A binder that covers exposed hydrocarbon must also find a place for the polar and charged groups scattered through it. That is the problem posed by this site on the middle component of a three-component ABC system from Bacteroidales, where leucines, isoleucines and aromatic rings lie beside asparagines and an arginine. All structures and outcomes here come from computational prediction, with no measurement in the laboratory.

The target sequence is: MIDKYINKLNVNPFWGGLIIQAFHAGYNNKECSLLLHYIILPMVLYGDVRNSLLLINKNTTLTNFVSQNRANLIELQQHIWILRNPTNQALIVLHNKKYIQLKEYVEVIKTIDYNNYNDDMRKYLRAATYLGLMLKKETLLDVFRILKIIP

The starting design, a 64-residue minibinder, is: MEDLEEIAEKIAKILIKEFKKLYKEGKLEALKEFVLAVVKDLAEYTGKNKEAAEELFEKVFFGD

A model of the two together, with the target as the first chain:
């Protein structure tokens, strides 16, 4: 299972880009913080957090998610650091494909619908979309404070 | 089409500016180390040294 070996494997930039596009679909805002992109792959690619994301509903707040899933989030900060280059590479791919534009923020141009993908891919892309839906209501500062990452 | 150096520099500048805004709002010291690490990684894409990355960070963060 890929998430057991994520620390030892290069993440494919095209796969990372697709996950980010699924996140953008749920976030549903043409303007998205660039810093916010660095938590997407860590939360989607590691199975424990991904499985927790698949269980949320439209009423789940980020605070509720963290309180209900503390054990699964212990390593999130490490995973953010490990995946910073895969995130950079995914962003470069999306920019080259013109699916985003780099302004004072990430301008979202093209998203994807997880329903159009096979079962294996769909669970990752759905988790990414659900993450976007959950985070759209939060300020960037609150996201980092609630997740207790980096500060 | 932008080359890799141009894209990497755009990403670095946006990250530093976003961090600067967050720093003013909340004093996120540990975020500084993360942002700086990303900027250094991006500099490696273009063959620039880590000191050039640190200089860009300070120029954009302290601005003017």
């Amino acid at each position: 299972m890929i998430d057991k070996y994520i620390n030892k494997l290069n993440v494919n930039p095209f796969w990372g880009g697709l996950i980010i596009q699924a996140f953008h679909a749920g976030y549903n805002n043409k303007e998205c913080s660039l810093l916010l992109h660095y938590i997407i792959l860590p939360m989607v690619l590691y199975g424990d957090v991904r499985n927790s994301l698949l269980l949320i509903n439209k009423n789940t707040t980020l605070t509720n998610f963290v309180s209900q899933n503390r054990a699964n989030l212990i390593e999130l900060q490490q995973h953010i650091w490990i995946l910073r280059n895969p995130t950079n590479q995914a962003l470069i791919v999306l920019h080259n494909k013109k699916y985003i534009q780099l302004k004072e923020y990430v301008e979202v141009i093209k998203t994807i619908d997880y329903n159009n993908y096979n079962d294996d891919m769909r669970k990752y892309l759905r988790a990414a979309t659900y993450l976007g839906l959950m985070l759209k209501k939060e300020t960037l500062l609150d996201v980092f404070r609630i997740l207790k990452i980096i500060p | 089409m932008e080359d890799l150096e141009e894209i990497a520099e755009k990403i670095a500048k946006i990250l530093i500016k976003e961090f600067k805004k967050l720093y003013k709002e909340g004093k996120l010291e540990a975020l500084k180390e993360f942002v700086l690490a990303v900027v250094k990684d991006l500099a490696e894409y273009t063959g620039k040294n880590k000191e050039a990355a640190e200089e860009l960070f300070e120029k954009v963060f302290f601005g003017d």

The binder's first helix lies along the target's Leu34, Leu35, Ile92 and Leu102, and its second along the target's Tyr38, Trp81 and Arg84. Each round makes substitutions in the incumbent, the best design so far.

Round 1 changes Ile11 to Leu in the first helix and Glu29 to Asp in the second, giving a better predicted binder. Leucine rests against the target's Leu34 and Leu102, as isoleucine did, while position 29 stays off the interface. Moving the side chain's branch may improve the fit, but the contacts show no clear gain. Both substitutions are kept.

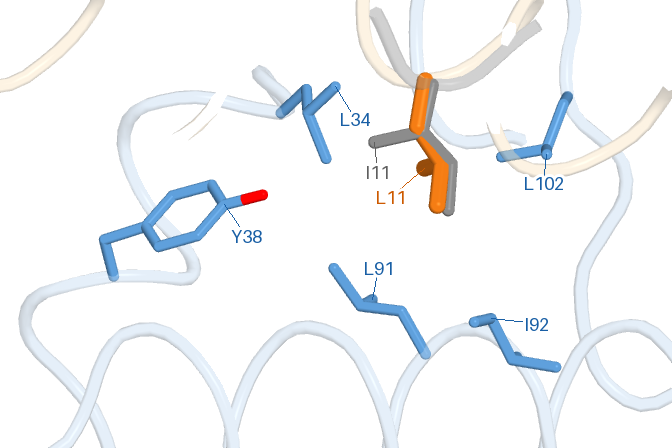
Ile11 to Leu near the target's Leu34, Ile92 and Leu102, with the old side chain gray, the new one orange and target residues blue. Throughout, dashed lines are the polar contacts of just the one model drawn; the description keeps to bonds found in a majority of the models.

In round 2, Gly26 to Gln in the connecting loop and Glu33 to Ala in the second helix yield a poorer predicted binder. Glutamine newly reaches the target's Leu141 and hydrogen-bonds to its Arg145, and position 33 still grazes the target's Trp81. The added contacts do not explain the loss, though the loop may need glycine's backbone freedom.

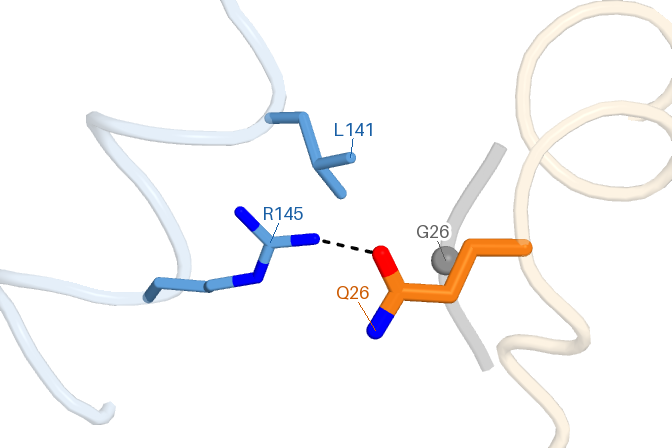
Gly26 to Gln, with the target's Leu141 and Arg145.

Round 3 combines Leu11 to Ser with Val38 to Arg in the second helix, and the result is a much poorer predicted binder. Serine scarcely reaches the leucines its predecessor covered. Arginine retains valine's contacts with the target's Tyr38 and Arg84, but brings like charges together. The binder shifts, and its Phe34 leaves the target's Ile80 and Trp81. Lost nonpolar contact and repulsion could both contribute.

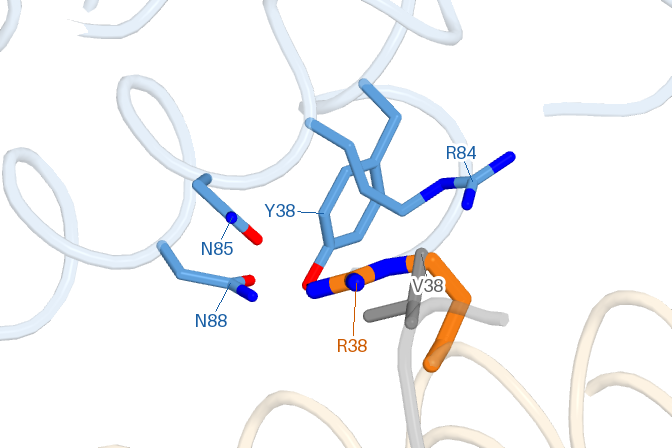
Val38 to Arg, with the target's Tyr38, Arg84, Asn85 and Asn88.

Leu11 to Tyr and Glu33 to Val make round 4 a much poorer predicted binder. The complex cannot be modelled with confidence, so the new contacts are unknown. A rigid phenol may be too bulky for the space beside the target's Leu34 and Leu102.

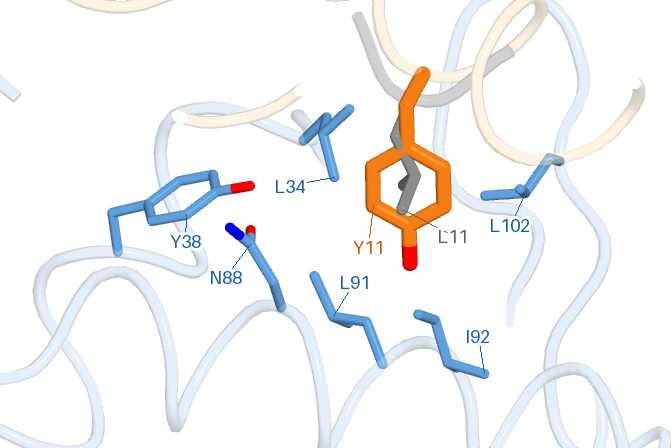
Leu11 to Tyr, with the target's Leu34, Tyr38, Leu91, Ile92 and Leu102.

Round 5 takes Leu15 to Phe in the first helix and Leu28 to Val in the loop, producing a much poorer predicted binder. The ring meets the same target residues as leucine: Leu34, Leu35 and Tyr38. Valine trades the target's Leu141 for Ile150, and the binder's Leu31 loses the target's Leu35, which its Leu22 now touches. Nonpolar character alone may not suffice when the shape changes.

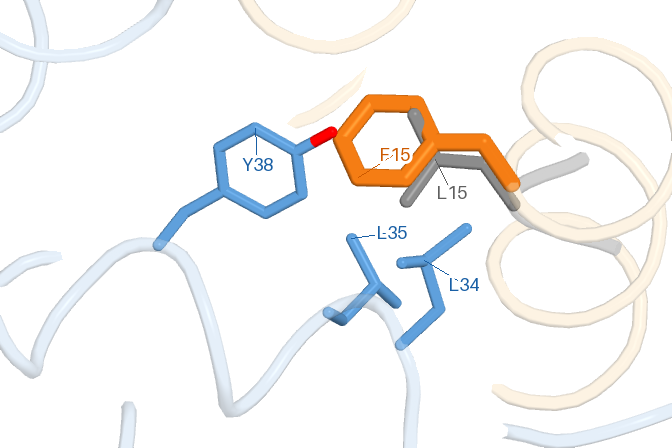
Leu15 to Phe, with the target's Leu34, Leu35 and Tyr38.

With Leu11 to Gln and, in the second helix, Asp41 to Leu, round 6 is a much poorer predicted binder. No reliable arrangement of the complex emerges. The pair puts an amide at a nonpolar position and removes the charge that formed a salt bridge with the target's Arg84; either could be costly.

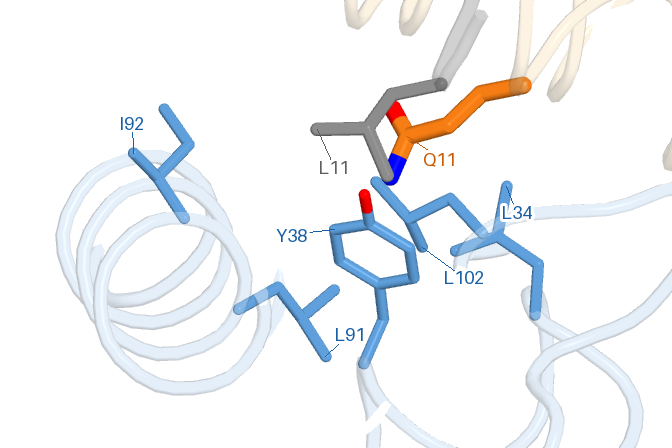
Leu11 to Gln, with the target's Leu34, Leu91, Ile92 and Leu102.

Round 7 introduces Leu15 to Lys and, in the second helix, Tyr45 to Gly. This too is a much poorer predicted binder, and its placement is uncertain. Lysine brings charge to a hydrophobic position. Glycine, which tends to destabilize helices, replaces a side chain that hydrogen-bonded to the target's Asn85 and touched its Asn88 and Ile92.

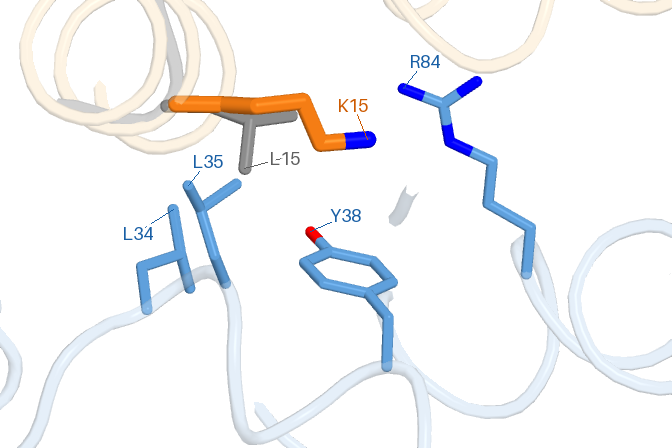
Leu15 to Lys, with the target's Leu34, Leu35, Tyr38 and Arg84.

In round 8, Phe19 to His in the first helix and Val38 to Gln give a much poorer predicted binder. Either ring at position 19 only brushes the target's Leu35. Glutamine adds a hydrogen bond to the target's Arg84, but the binder's Phe34 and Ala37 lose contact with that arginine. The new bond may come at the expense of the surrounding fit.

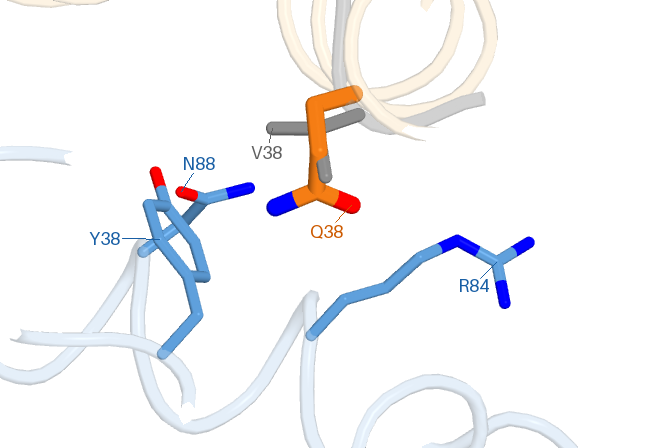
Val38 to Gln, with the target's Tyr38, Arg84 and Asn88.

Round 9 pairs Leu15 to Lys with Ala30 to Ser in the second helix, again making a much poorer predicted binder. Lysine loses the target's Leu34 and puts positive charge near its Arg84, while the binder's Phe34 parts from the target's Tyr38 and Ile80. Serine gains a contact with the target's Ile150, and new hydrogen bonds form to its Asn85, evidently without compensating.

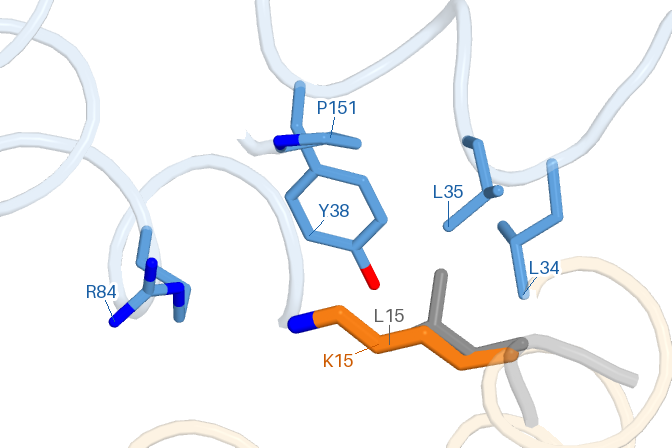
Leu15 to Lys, with the target's Leu34, Leu35, Tyr38, Arg84 and Pro151.

Glu25 to Ala in the first helix and Leu42 to Gly in the second leave round 10 a much poorer predicted binder. Alanine gives up only a glancing contact with the target's Leu141. Glycine abandons the target's Asn88, and the binder's Tyr45 loses both that residue and the target's Ile92. Leu42 may therefore help hold this end of the helix in place.

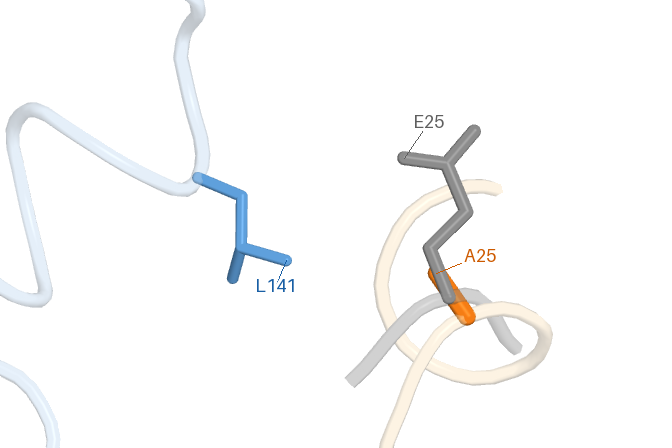
Glu25 to Ala, with the target's Leu141.

Round 11 changes Ala30 to Gly and Tyr45 to Leu, and a better predicted binder results. Glycine lies lightly against the target's Ile150 and Pro151, where alanine had no lasting contact in the incumbent. Leucine gives up tyrosine's hydrogen bond and merely skims the target's Asn85, Gln89 and Ile92. These contacts do not explain the gain, but the hydrogen bond appears dispensable. Both substitutions enter the incumbent.

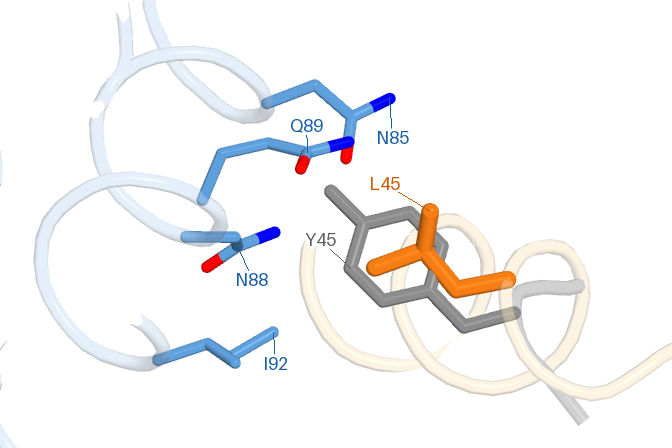
Tyr45 to Leu, with the target's Asn85, Asn88, Gln89 and Ile92.

In round 12, Leu15 to Arg and Glu33 to Ser produce a much poorer predicted binder. The binder moves: arginine meets the target's Ile92 instead of Leu34, Leu35 and Tyr38, and position 33 leaves the target's Trp81 to graze its Glu104. The binder's Glu18 also loses its hydrogen bond to the backbone of the target's Leu35. The patch that held leucine probably cannot accommodate a long, charged side chain.

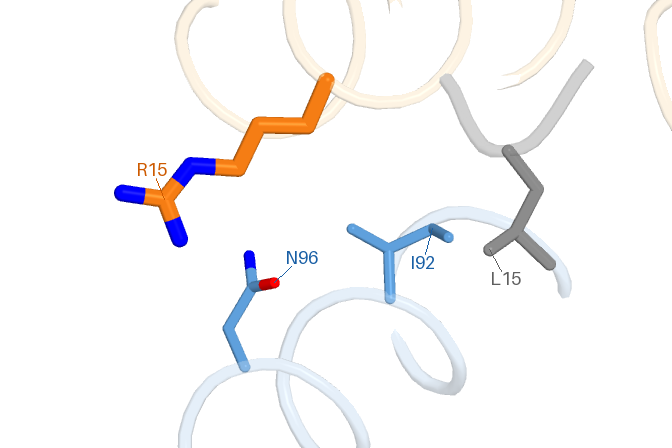
Leu15 to Arg, with the target's Ile92 and Asn96 and the old binder superposed on the new pose.

Round 13, with Ile7 to Thr in the first helix and Ala37 to Gly in the second, is a poorer predicted binder. Threonine keeps isoleucine's contacts with the target's Ile92 and His95, though it is more polar. Glycine loses the target's Trp81 and hardly reaches its Arg84, suggesting that even a methyl group fills useful space here.

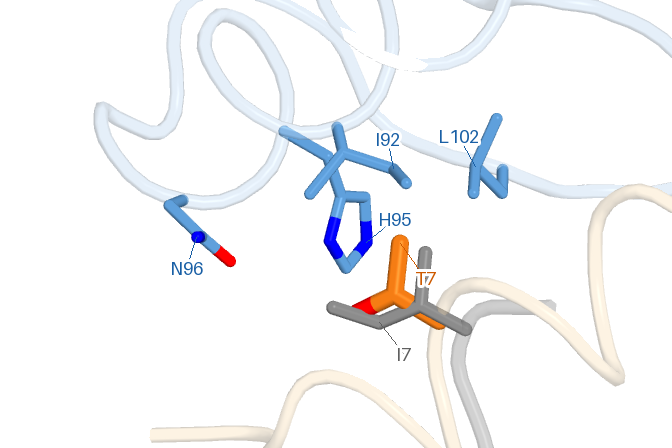
Ile7 to Thr, with the target's Ile92, His95, Asn96 and Leu102.

Round 14 makes Leu28 to Ile and, in the second helix, Lys32 to Arg, giving a comparable predicted binder. Isoleucine keeps the target's Leu141 and adds its Ile150, while position 32 remains off the interface. Both substitutions conserve the chemistry, and neither is adopted.

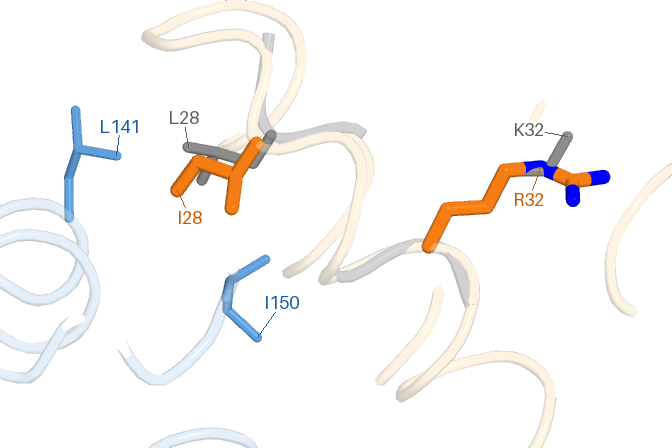
Leu28 to Ile and Lys32 to Arg, with the target's Leu141 and Ile150.

Asp41 to Phe and Leu42 to Ser give a much poorer predicted binder in round 15. The ring touches the target's Tyr38, Arg84 and Pro151 but cannot form aspartate's salt bridge, and serine does not hold the target's Asn88. The binder's Leu31 and Phe34 also lose contacts, so the disturbance seems to spread along the second helix.

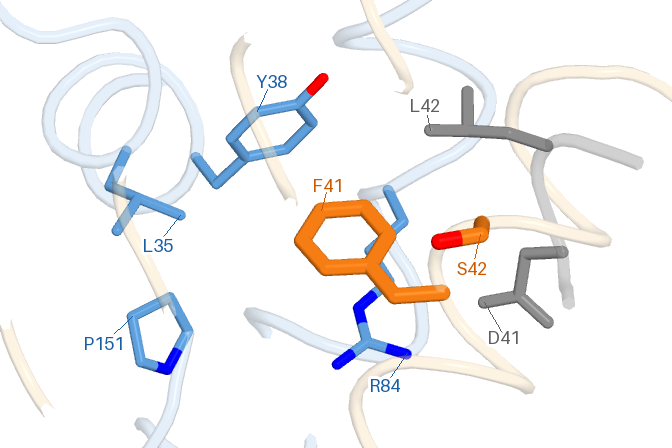
Asp41 to Phe and Leu42 to Ser, with the target's Leu35, Tyr38, Arg84 and Pro151 and the old binder superposed on the new pose.

Round 16 changes Leu22 to Tyr in the first helix and Phe34 to Tyr in the second, yielding a better predicted binder. Tyr22 keeps the target's Leu140 and Leu141 but loses Phe144. Tyr34 retains phenylalanine's contacts with the target's Tyr38, Ile80, Trp81 and Arg84, and adds a hydrogen bond to the Ile80 backbone. Elsewhere, the binder's Leu11 gains the target's Leu91 and Ile92, while its Lys17 loses a salt bridge to the target's Glu104. Both tyrosines are carried forward, with their separate contributions unresolved.

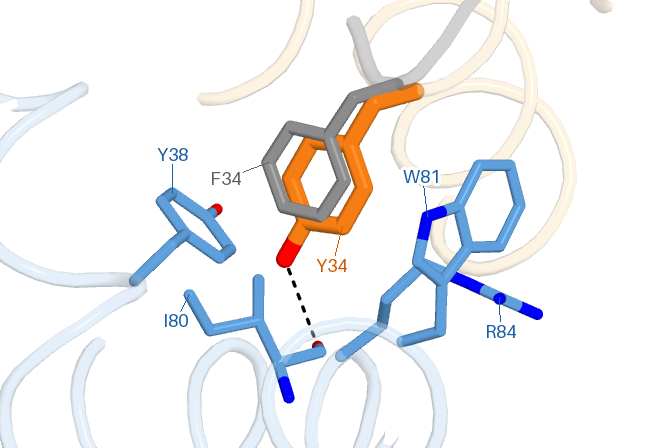
Phe34 to Tyr, with the target's Tyr38, Ile80, Trp81 and Arg84.

In round 17, Tyr34 to Phe and Gly63 to Glu, in the binder's tail, make neither a better nor a poorer predicted binder. The ring keeps its neighbors and loses the hydrogen bond, while position 63 stays clear of the target. The hydroxyl seems to add little, and the incumbent stands.

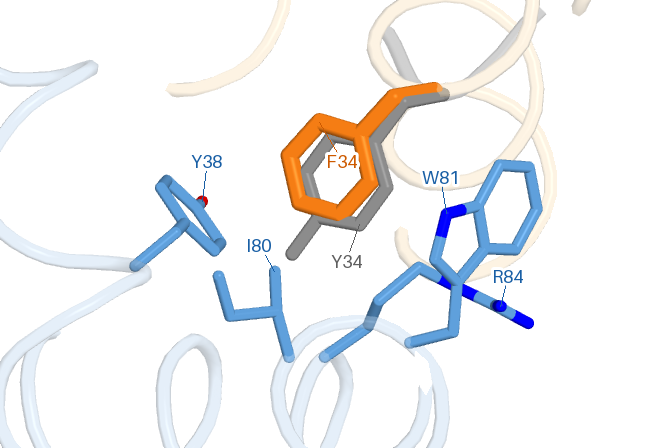
Tyr34 to Phe, with the target's Tyr38, Ile80, Trp81 and Arg84.

Round 18 joins Ile7 to Val with Tyr34 to Phe, for a predicted binder about as good as the incumbent, which stays. Valine still reaches the target's Ile92 and His95, and the ring again loses only its hydrogen bond. The gain in round 16 may thus owe more to Tyr22, although that substitution is not tested alone.

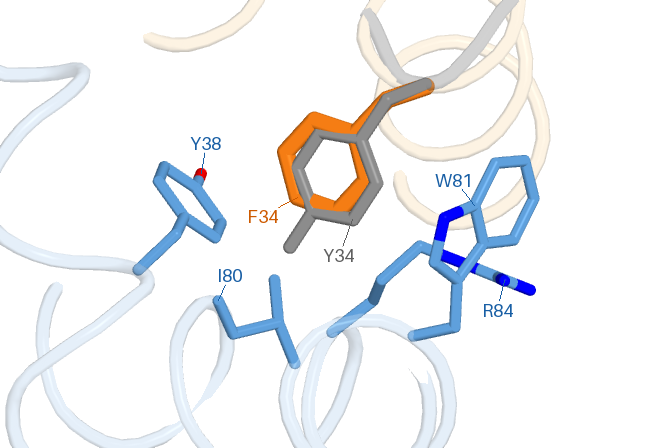
Tyr34 to Phe, shown beside the target's Tyr38, Ile80, Trp81 and Arg84.

Leu28 to Ile with Tyr34 to Phe makes round 19 a poorer predicted binder. In this incumbent, Leu28 touches the target's Leu141, Phe144 and Ile150; isoleucine holds none of them. Phenylalanine loses the hydrogen bond but extends to the target's Leu35 and Ile150. Since phenylalanine was tolerated before, the loop is the likelier cause, and the isoleucine tolerated in round 14 may depend on its surroundings.

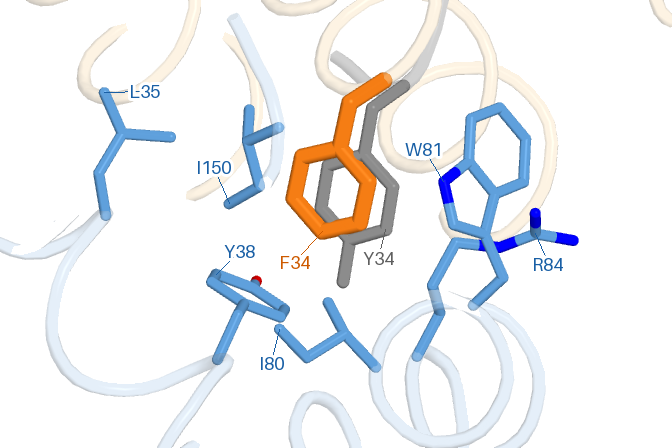
Tyr34 to Phe, with the target's Leu35, Tyr38, Ile80, Trp81, Arg84 and Ile150.

The best design is that of round 16, which carries Leu11, Tyr22, Asp29, Gly30, Tyr34 and Leu45. It is a far better predicted binder than the starting design, with a confidently modelled interface.

Its sequence is: MEDLEEIAEKLAKILIKEFKKYYKEGKLDGLKEYVLAVVKDLAELTGKNKEAAEELFEKVFFGD

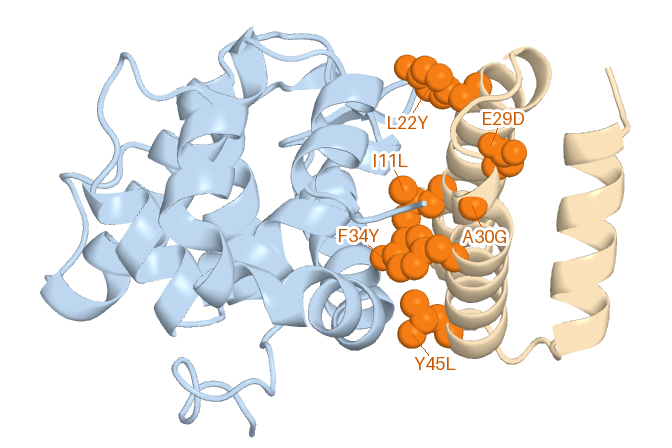
The final complex, with the target pale blue, the binder pale orange and the side chains that differ from the start as orange spheres.

Because substitutions come in pairs, the lessons for single positions are inferences. On the binder's first helix, the predictions favor leucines at 11 and 15 against the nonpolar surface around the target's Leu34; every design with a polar, charged or aromatic residue at either fares much worse. They accept isoleucine or valine at 7, and the best design uses Glu18 to hydrogen-bond to the target's Ser33 and the backbone just after it. Near the target's Leu141, they favor Tyr22 and Leu28, with Gly26 left in the loop.

On the second helix, the predictions favor an aromatic ring at 34, with or without a hydroxyl. Around the target's Arg84, they favor compact nonpolar residues at 37 and 38 and a negative charge at 41, followed by leucines at 42 and 45. They weigh against placing positive charge near that arginine, stripping the side chain from position 37 or 42, and pursuing an extra hydrogen bond at the cost of close nonpolar fit.